Substitutions in a minibinder against a DUF982 protein

The target, a DUF982 domain-containing protein from Phyllobacteriaceae: MTATNVQFPEPVVLRTGDRVLEIRDAMQAAQTLAEAWPATRGKWYHAANRACRSAVRGETSPQLARNMFVQAVDESRLGA

The starting design, an 81-residue minibinder: DEEEEEEEREERDRRALAFLRRLDEILDRADEGSPEEIIALYRAMKKRDNPFLKGLFKDMLRHAIETNPNFSGLRDEFDFN

A model of the two together, with the target as the first chain:
Amino acid sequence: MTATNVQFPEPVVLRTGDRVLEIRDAMQAAQTLAEAWPATRGKWYHAANRACRSAVRGETSPQLARNMFVQAVDESRLGA
Amino acid sequence: DEEEEEEEREERDRRALAFLRRLDEILDRADEGSPEEIIALYRAMKKRDNPFLKGLFKDMLRHAIETNPNFSGLRDEFDFN
């Protein structure tokens, strides 16, 4: 069980205040969703959380998880 | 180890995203959108027999049902088996 199959094909860059974060894999994305997300949580947040956690378990592709995470980032206006 | 499995996974993922984007479009039109469109989309999604897509679809819809009274009646449609 390796972390390489959870790597995003490209990082997702997000901005939290003055900081810029590069999210490079589904595990990091799941942690960010859990620990660093705004209190406002929409429909894409919940789907992205499931997709990223499933990718960590090898149950779905990191490409789908990345796409879902990007939607949640856009929904919360965290995109850089 | 099969290339066919990878191609099938990629196609399945592309279709899953298309279903979810369509759902998002319908939900964004909540004051003009209709529950019938969501029911039709859900039925089309079920024909794909993709339990992961079903979970993602329900996650997005559950949030909309809990926050938008126009869709509260759909709860029974998506809790049946």

The site was a mostly helical face of the target, with exposed nonpolar surface at W44, A47, A51, L64 and M68 and positive charges at K43 and R50. From the binder's first helix, D13 hydrogen-bonded to target S61, L17 lay against N67, L20 against W44 and M68, and D24 and D28 formed salt bridges with K43. From its third helix, F52, L56, M60 and H63 covered the surface from target L64 across to G42, while D59 paired with R50.

All structures and effects on binding described here were computed, not measured. Each variant was made from the best design so far, the incumbent, and compared with it. Substitutions always refer to the binder.

1. L17K, D28E, L56H and H63F together were predicted to be severely damaging. The variant could not be placed reliably on the target. Binder L56 had covered target A47, R50 and A51, a largely nonpolar patch that may suit histidine poorly, and H63 had rested on target G42, K43 and H46. With so much changed, the loss could not be traced to one substitution.

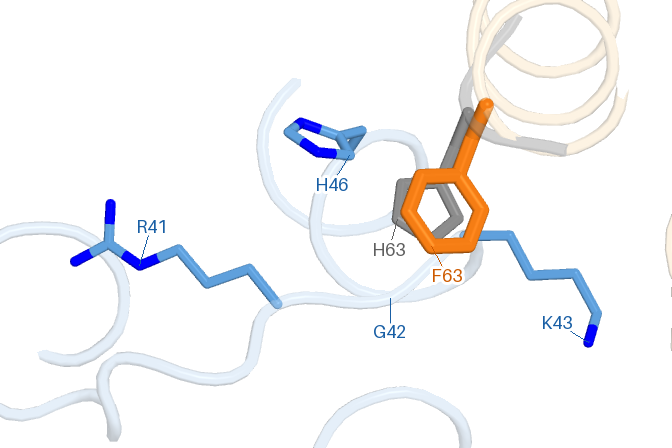
H63F near target R41, G42, K43 and H46, with the variant laid onto the earlier pose; in the close-ups the old side chain is gray, the new one orange and the target's residues blue. The close-ups each come from a single predicted structure, whose polar contacts are dashed; the description keeps to bonds found in a majority of the models.

2. Pairing L27F with G55E was predicted to be damaging, and left the binding mode uncertain. Binder L27 had leaned on target K43, and G55 had only grazed target R50. A glutamate beside that arginine looks attractive on paper, but any benefit failed to show alongside the bulkier residue at 27.

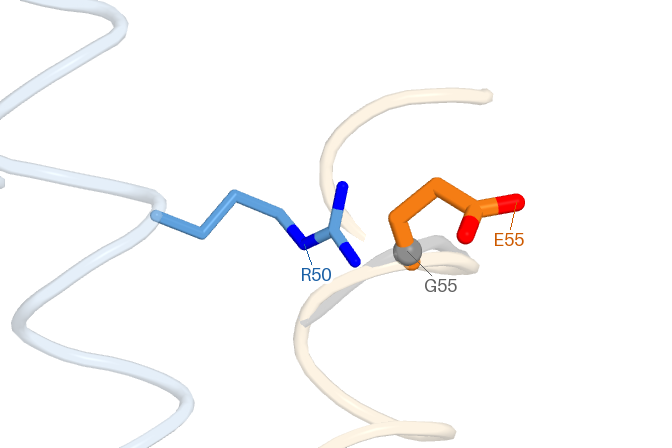
G55E beside target R50.

3. L17V, in the first helix, was predicted to be tolerated. Valine met target N67 just as leucine had, so the leucine's extra length apparently contributed little. The starting design remained the incumbent.

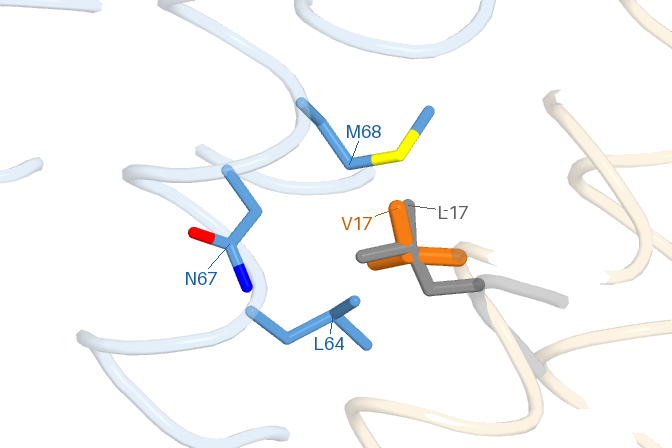
L17V with target L64, N67 and M68.

4. The combination of L17I, D24Y, D28T and L56Q was predicted to be severely damaging. No dependable pose emerged. The variant removed both carboxylates that had paired with target K43, and put a polar amide where binder L56 had covered target A47 and A51. Either change could plausibly have undermined the interface.

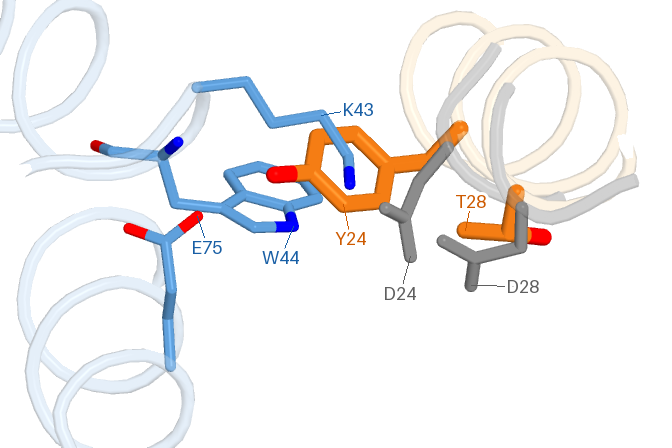
D24Y and D28T near target K43, W44 and E75, with the variant laid onto the earlier pose.

5. M60F, in the third helix, was predicted to be tolerated. The ring lay against target K43, W44 and A47, as the methionine had. Binder L17 gained contact with W44, but binder L27, L56 and D59 lost touch with target K43, A51 and H46, respectively. The larger side chain seemed to redistribute the packing without improving it, and it was not kept.

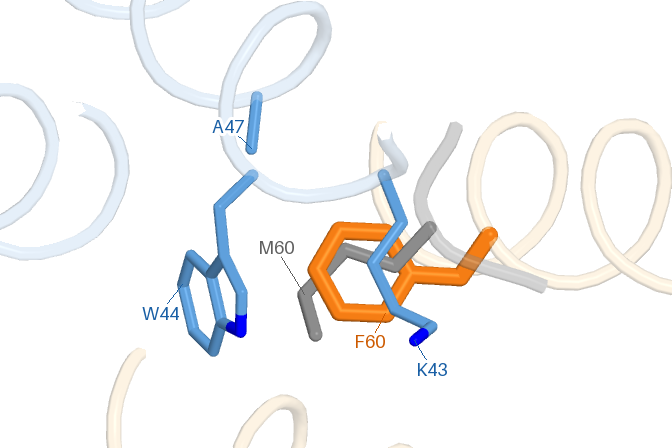
M60F against target K43, W44 and A47.

6. For L27Y with L56F, the predicted effect was severely damaging. Both replaced a leucine with an aromatic ring, and the complex was no longer modelled with confidence. Binder L56 had sat directly against target A47 and A51, where a rigid ring might hold the helices apart, although the tyrosine next to target K43 may share the blame.

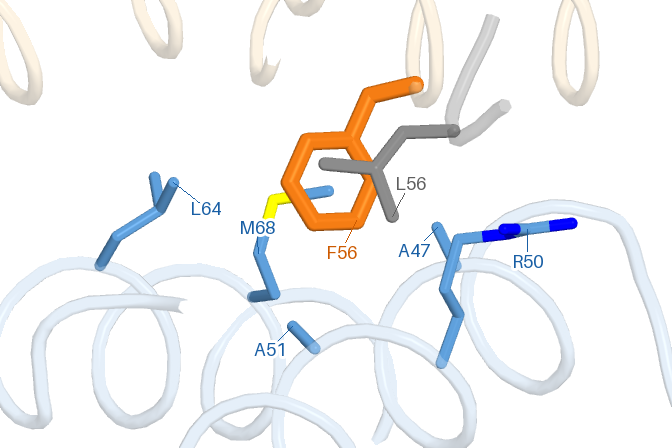
L56F among target A47, R50, A51, L64 and M68.

7. R9K, R21E, D28Y and D59L were jointly predicted to be damaging, with no trustworthy pose. The two binder arginines had been marginal, R9 brushing target S61 and R21 brushing W44 and Q71. The aspartates had formed salt bridges with target K43 and R50, so losing their charges was the more obvious suspect.

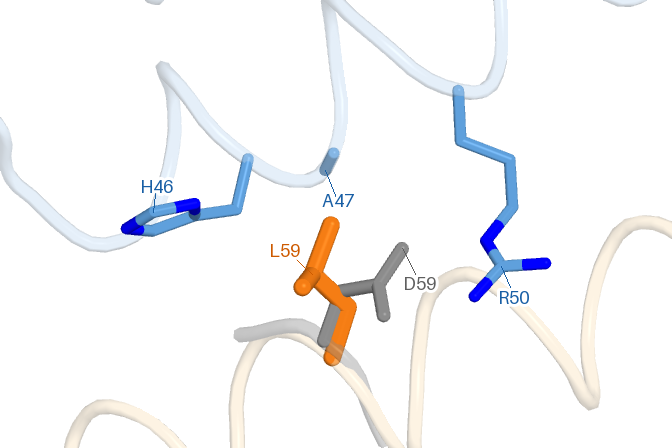
D59L near target H46, A47 and R50, with the variant laid onto the earlier pose.

8. D1S with L17F was predicted to be advantageous, and this variant became the incumbent. Where leucine had reached only target N67, phenylalanine spread across W44, L64, N67, M68 and Q71. Target A47 also exchanged its contact with binder M60 for one with D59. The ring probably drove the gain by covering underused nonpolar surface, since residue 1 made no lasting contact in either form, but the substitutions were not tested apart.

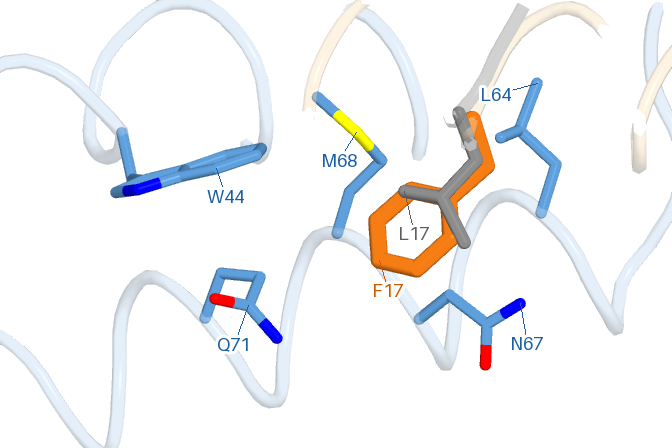
L17F with target W44, L64, N67, M68 and Q71.

9. Combining F17L with D59Q was predicted to be severely damaging. The restored leucine touched only target W44 and N67, while the neutral glutamine gave up the salt bridge to target R50 and barely reached the surface. Binder D13 also lost its hydrogen bond to the backbone of target S61. Both helices thus had fewer attachments, and either substitution could have contributed to the decline.

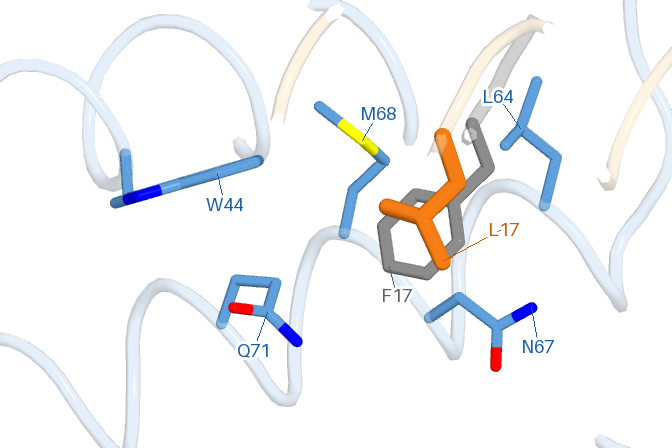
F17L with target W44, L64, N67, M68 and Q71.

10. D13S, F17W, D24R and D59S, made together, were predicted to be severely damaging. The binder moved to a different pose, with its W17 on target M27, A30, Q31 and E35, and its R24 hydrogen-bonded to the backbone of target V56 and R57. Removing the aspartates, and placing a positive charge where target K43 had been, probably disfavored the original site. The new contacts said little about whether tryptophan could have fitted there.

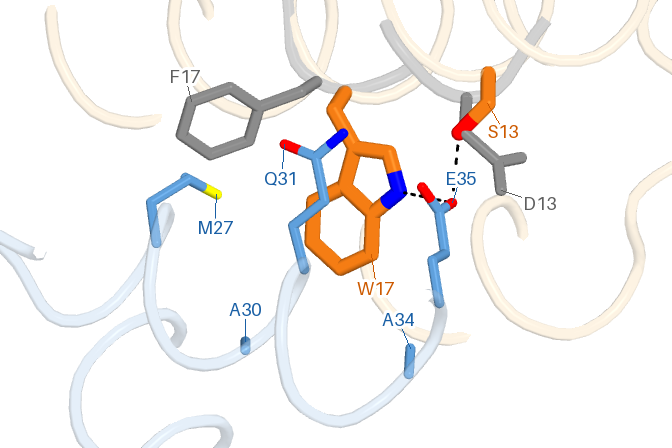
F17W and D13S near target M27, A30, Q31, A34 and E35, with the old binder laid onto the new pose.

11. L20Q plus D59N was also predicted to be severely damaging, and gave no convincing arrangement on the target. Binder L20 had been tucked against target W44 and M68, a nonpolar setting in which an amide would be costly to bury. Asparagine kept the shape of binder D59 but lacked the charge that had complemented target R50.

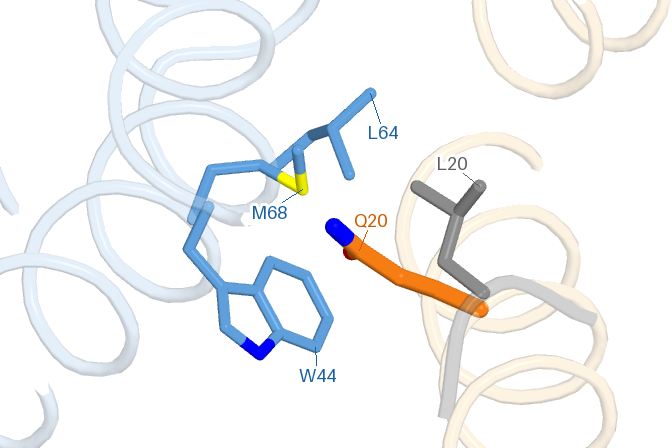
L20Q near target W44, L64 and M68, with the variant laid onto the earlier pose.

12. L27Q and F52L together were predicted to be tolerated. Binder residue 27 only skimmed target K43, whether as leucine or glutamine. Leucine at 52 kept target R50 and T60 but no longer reached A51, S54 or L64, suggesting that the phenylalanine's broad footprint was dispensable. The incumbent was unchanged.

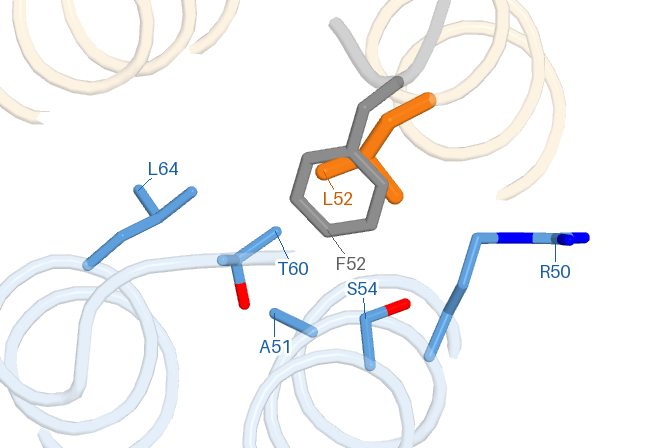
F52L with target R50, A51, S54, T60 and L64.

13. The set L20I, F52Y, D59W and M60L was predicted to be severely damaging. The variant found no reliable pose. Besides losing the salt bridge to target R50 and adding bulk on the third helix, it reshaped binder residues 20 and 60, which flanked target W44. Even conservative exchanges can disturb close packing, but their share of the loss was unresolved.

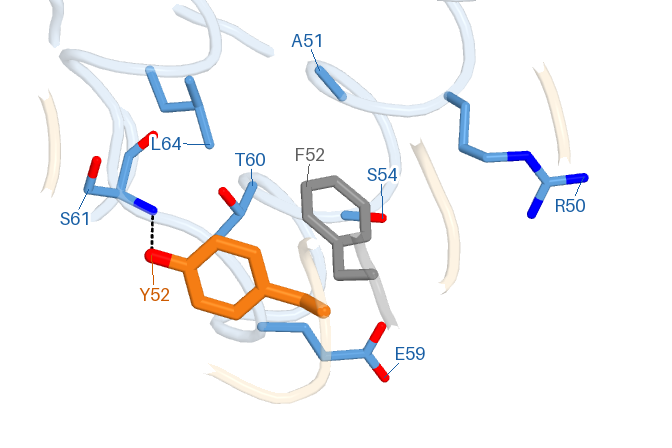
F52Y near target R50, A51, S54, E59, T60, S61 and L64.

14. When D13E accompanied D24Y, the result was predicted to be severely damaging. Tyrosine still lay against target K43 and W44, but made neither the salt bridge to the lysine nor the hydrogen bond to the tryptophan, and binder L20 came away from W44. Glutamate at 13 kept a hydrogen bond to target S61, while losing that residue's backbone and the contact with L64. A bulky ring displacing polar interactions was a plausible cause, though not an isolated one.

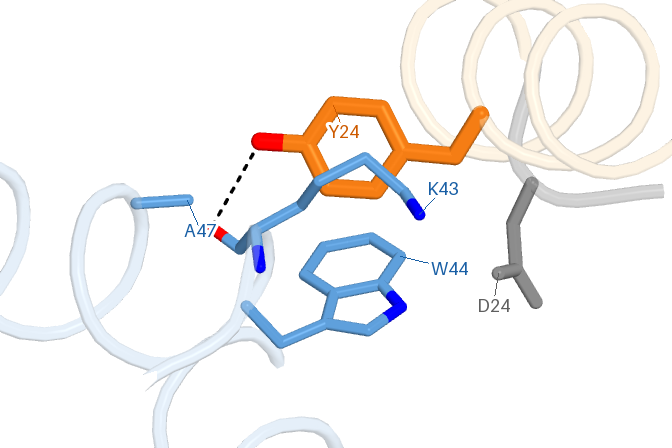
D24Y with target K43, W44 and A47.

15. On its own, F52L was predicted to be advantageous, and it entered the incumbent. Leucine again touched target R50 and T60 while giving up A51, S54 and L64, so the contacts did not explain the gain. Comparison with variant 12 suggested that L27Q had offset the benefit there.

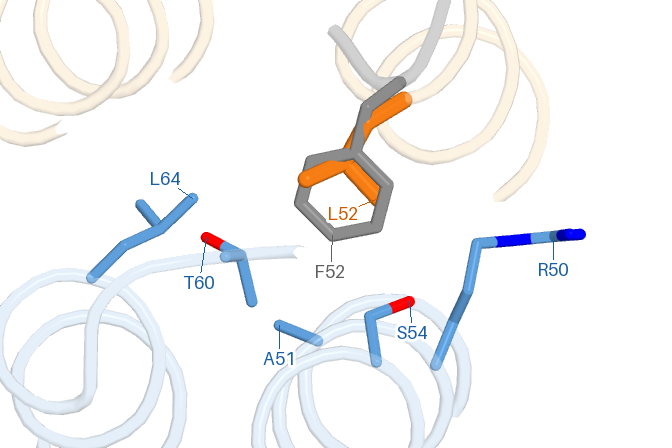
F52L with target R50, A51, S54, T60 and L64.

16. E5T with G55L was predicted to be advantageous, and both were carried forward. Leucine gave position 55 a side chain to rest against target R50, and binder L52 picked up target S54, although binder R12 lost a hydrogen bond to the backbone of target E59. Arginine offers a nonpolar stem to pack against, and leucine favors a helix more than glycine does; either could have helped. Residue 5 had no persistent target contact, but an indirect effect could not be excluded.

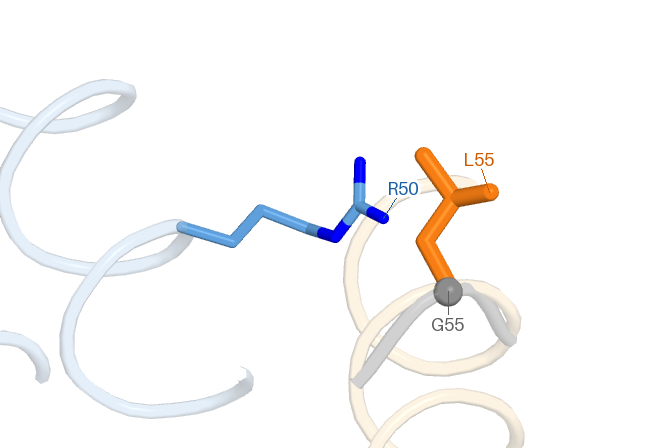
G55L beside target R50.

17. Together, L20A, L56A, M60R and H63R were predicted to be severely damaging, leaving no well-defined complex. The alanines cut back binder leucines that had covered target W44, A47, A51 and M68. The arginines introduced positive charge where binder M60 and H63 had touched target K43. Lost packing and charge repulsion were both reasonable explanations.

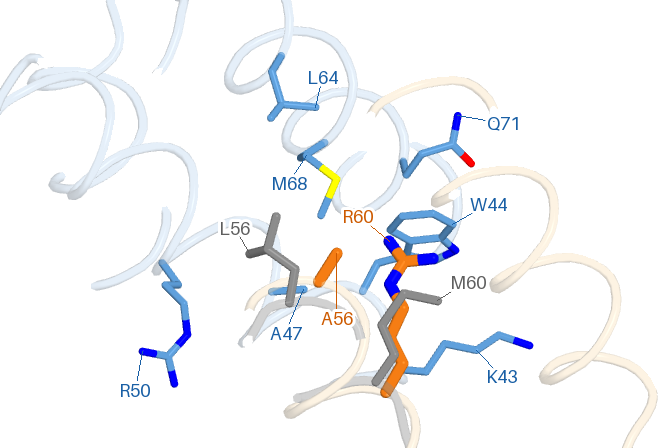
L56A and M60R near target K43, W44, A47, R50, L64, M68 and Q71, with the variant laid onto the earlier pose.

18. D13E, D24S, P35V and L52M were collectively predicted to be advantageous, and all were kept. Glutamate at 13 held target S61, including its backbone, and L64, but let go of T60. Serine at 24 surrendered the salt bridge yet hydrogen-bonded to both target K43 and W44, while binder D28 still paired with the lysine. Methionine at 52 touched only target S54, and residue 35, in the second helix, made no steady contact. Binder D59, M60 and H63 gained packing on target R50, A47 and H46, respectively. No single substitution could be credited, but D13E's presence here pointed to D24Y as the likelier problem in variant 14.

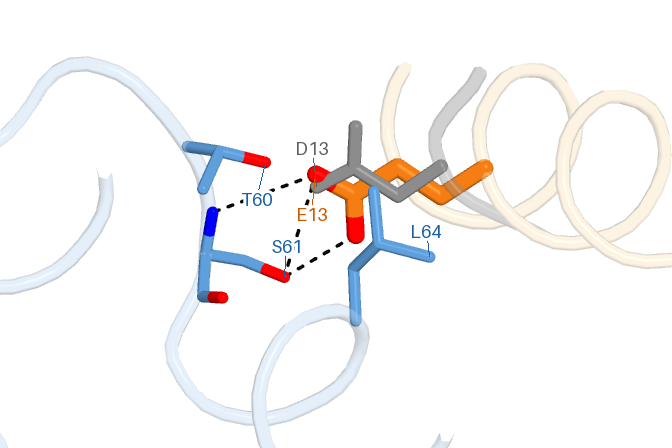
D13E with target T60, S61 and L64.

Variant 18 was the best design overall, with a confidently modelled interface and predicted binding far better than that of the start. It carried the net substitutions D1S, E5T, D13E, L17F, D24S, P35V, F52M and G55L.

Its sequence: SEEETEEEREERERRAFAFLRRLSEILDRADEGSVEEIIALYRAMKKRDNPMLKLLFKDMLRHAIETNPNFSGLRDEFDFN

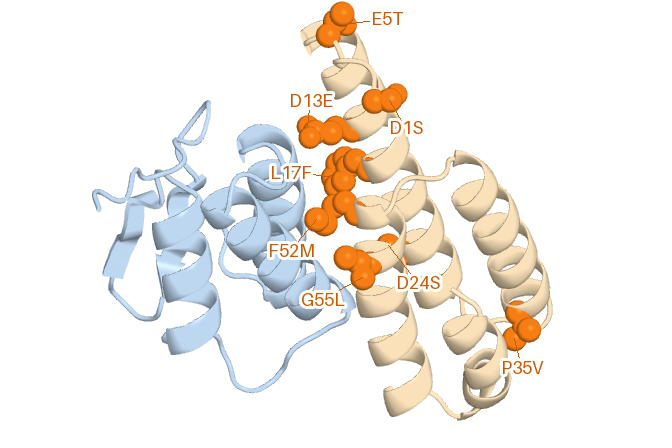
The whole final complex, with the target pale blue, the binder pale orange and the side chains that differ from the start shown as orange spheres.

For this target, the predictions favored a nonpolar center with well-placed polar groups around it. In the center, they favored phenylalanine at binder position 17, spanning target W44, N67, M68 and Q71, and retained leucines at 20 and 56 over target W44, M68 and the alanines. Methionine or phenylalanine served at 60. Toward the edge, leucine at 55 covered target R50, and position 52 did well with leucine or methionine, with no need for a ring.

Among the polar positions, the favored designs had aspartate or glutamate at binder 13 for target S61, and a small hydrogen-bonding residue at 24 for target K43 and W44, where charge was optional. They kept binder D28 and D59 opposite target K43 and R50, and H63 against target G42 and K43.

The predictions argued against removing the charge at 59, replacing L20 or L56, putting aromatic rings at 24 or 27, and bringing positive charge toward target K43. Each of those changes was seen only in combination with others, so they are cautions rather than separately established rules.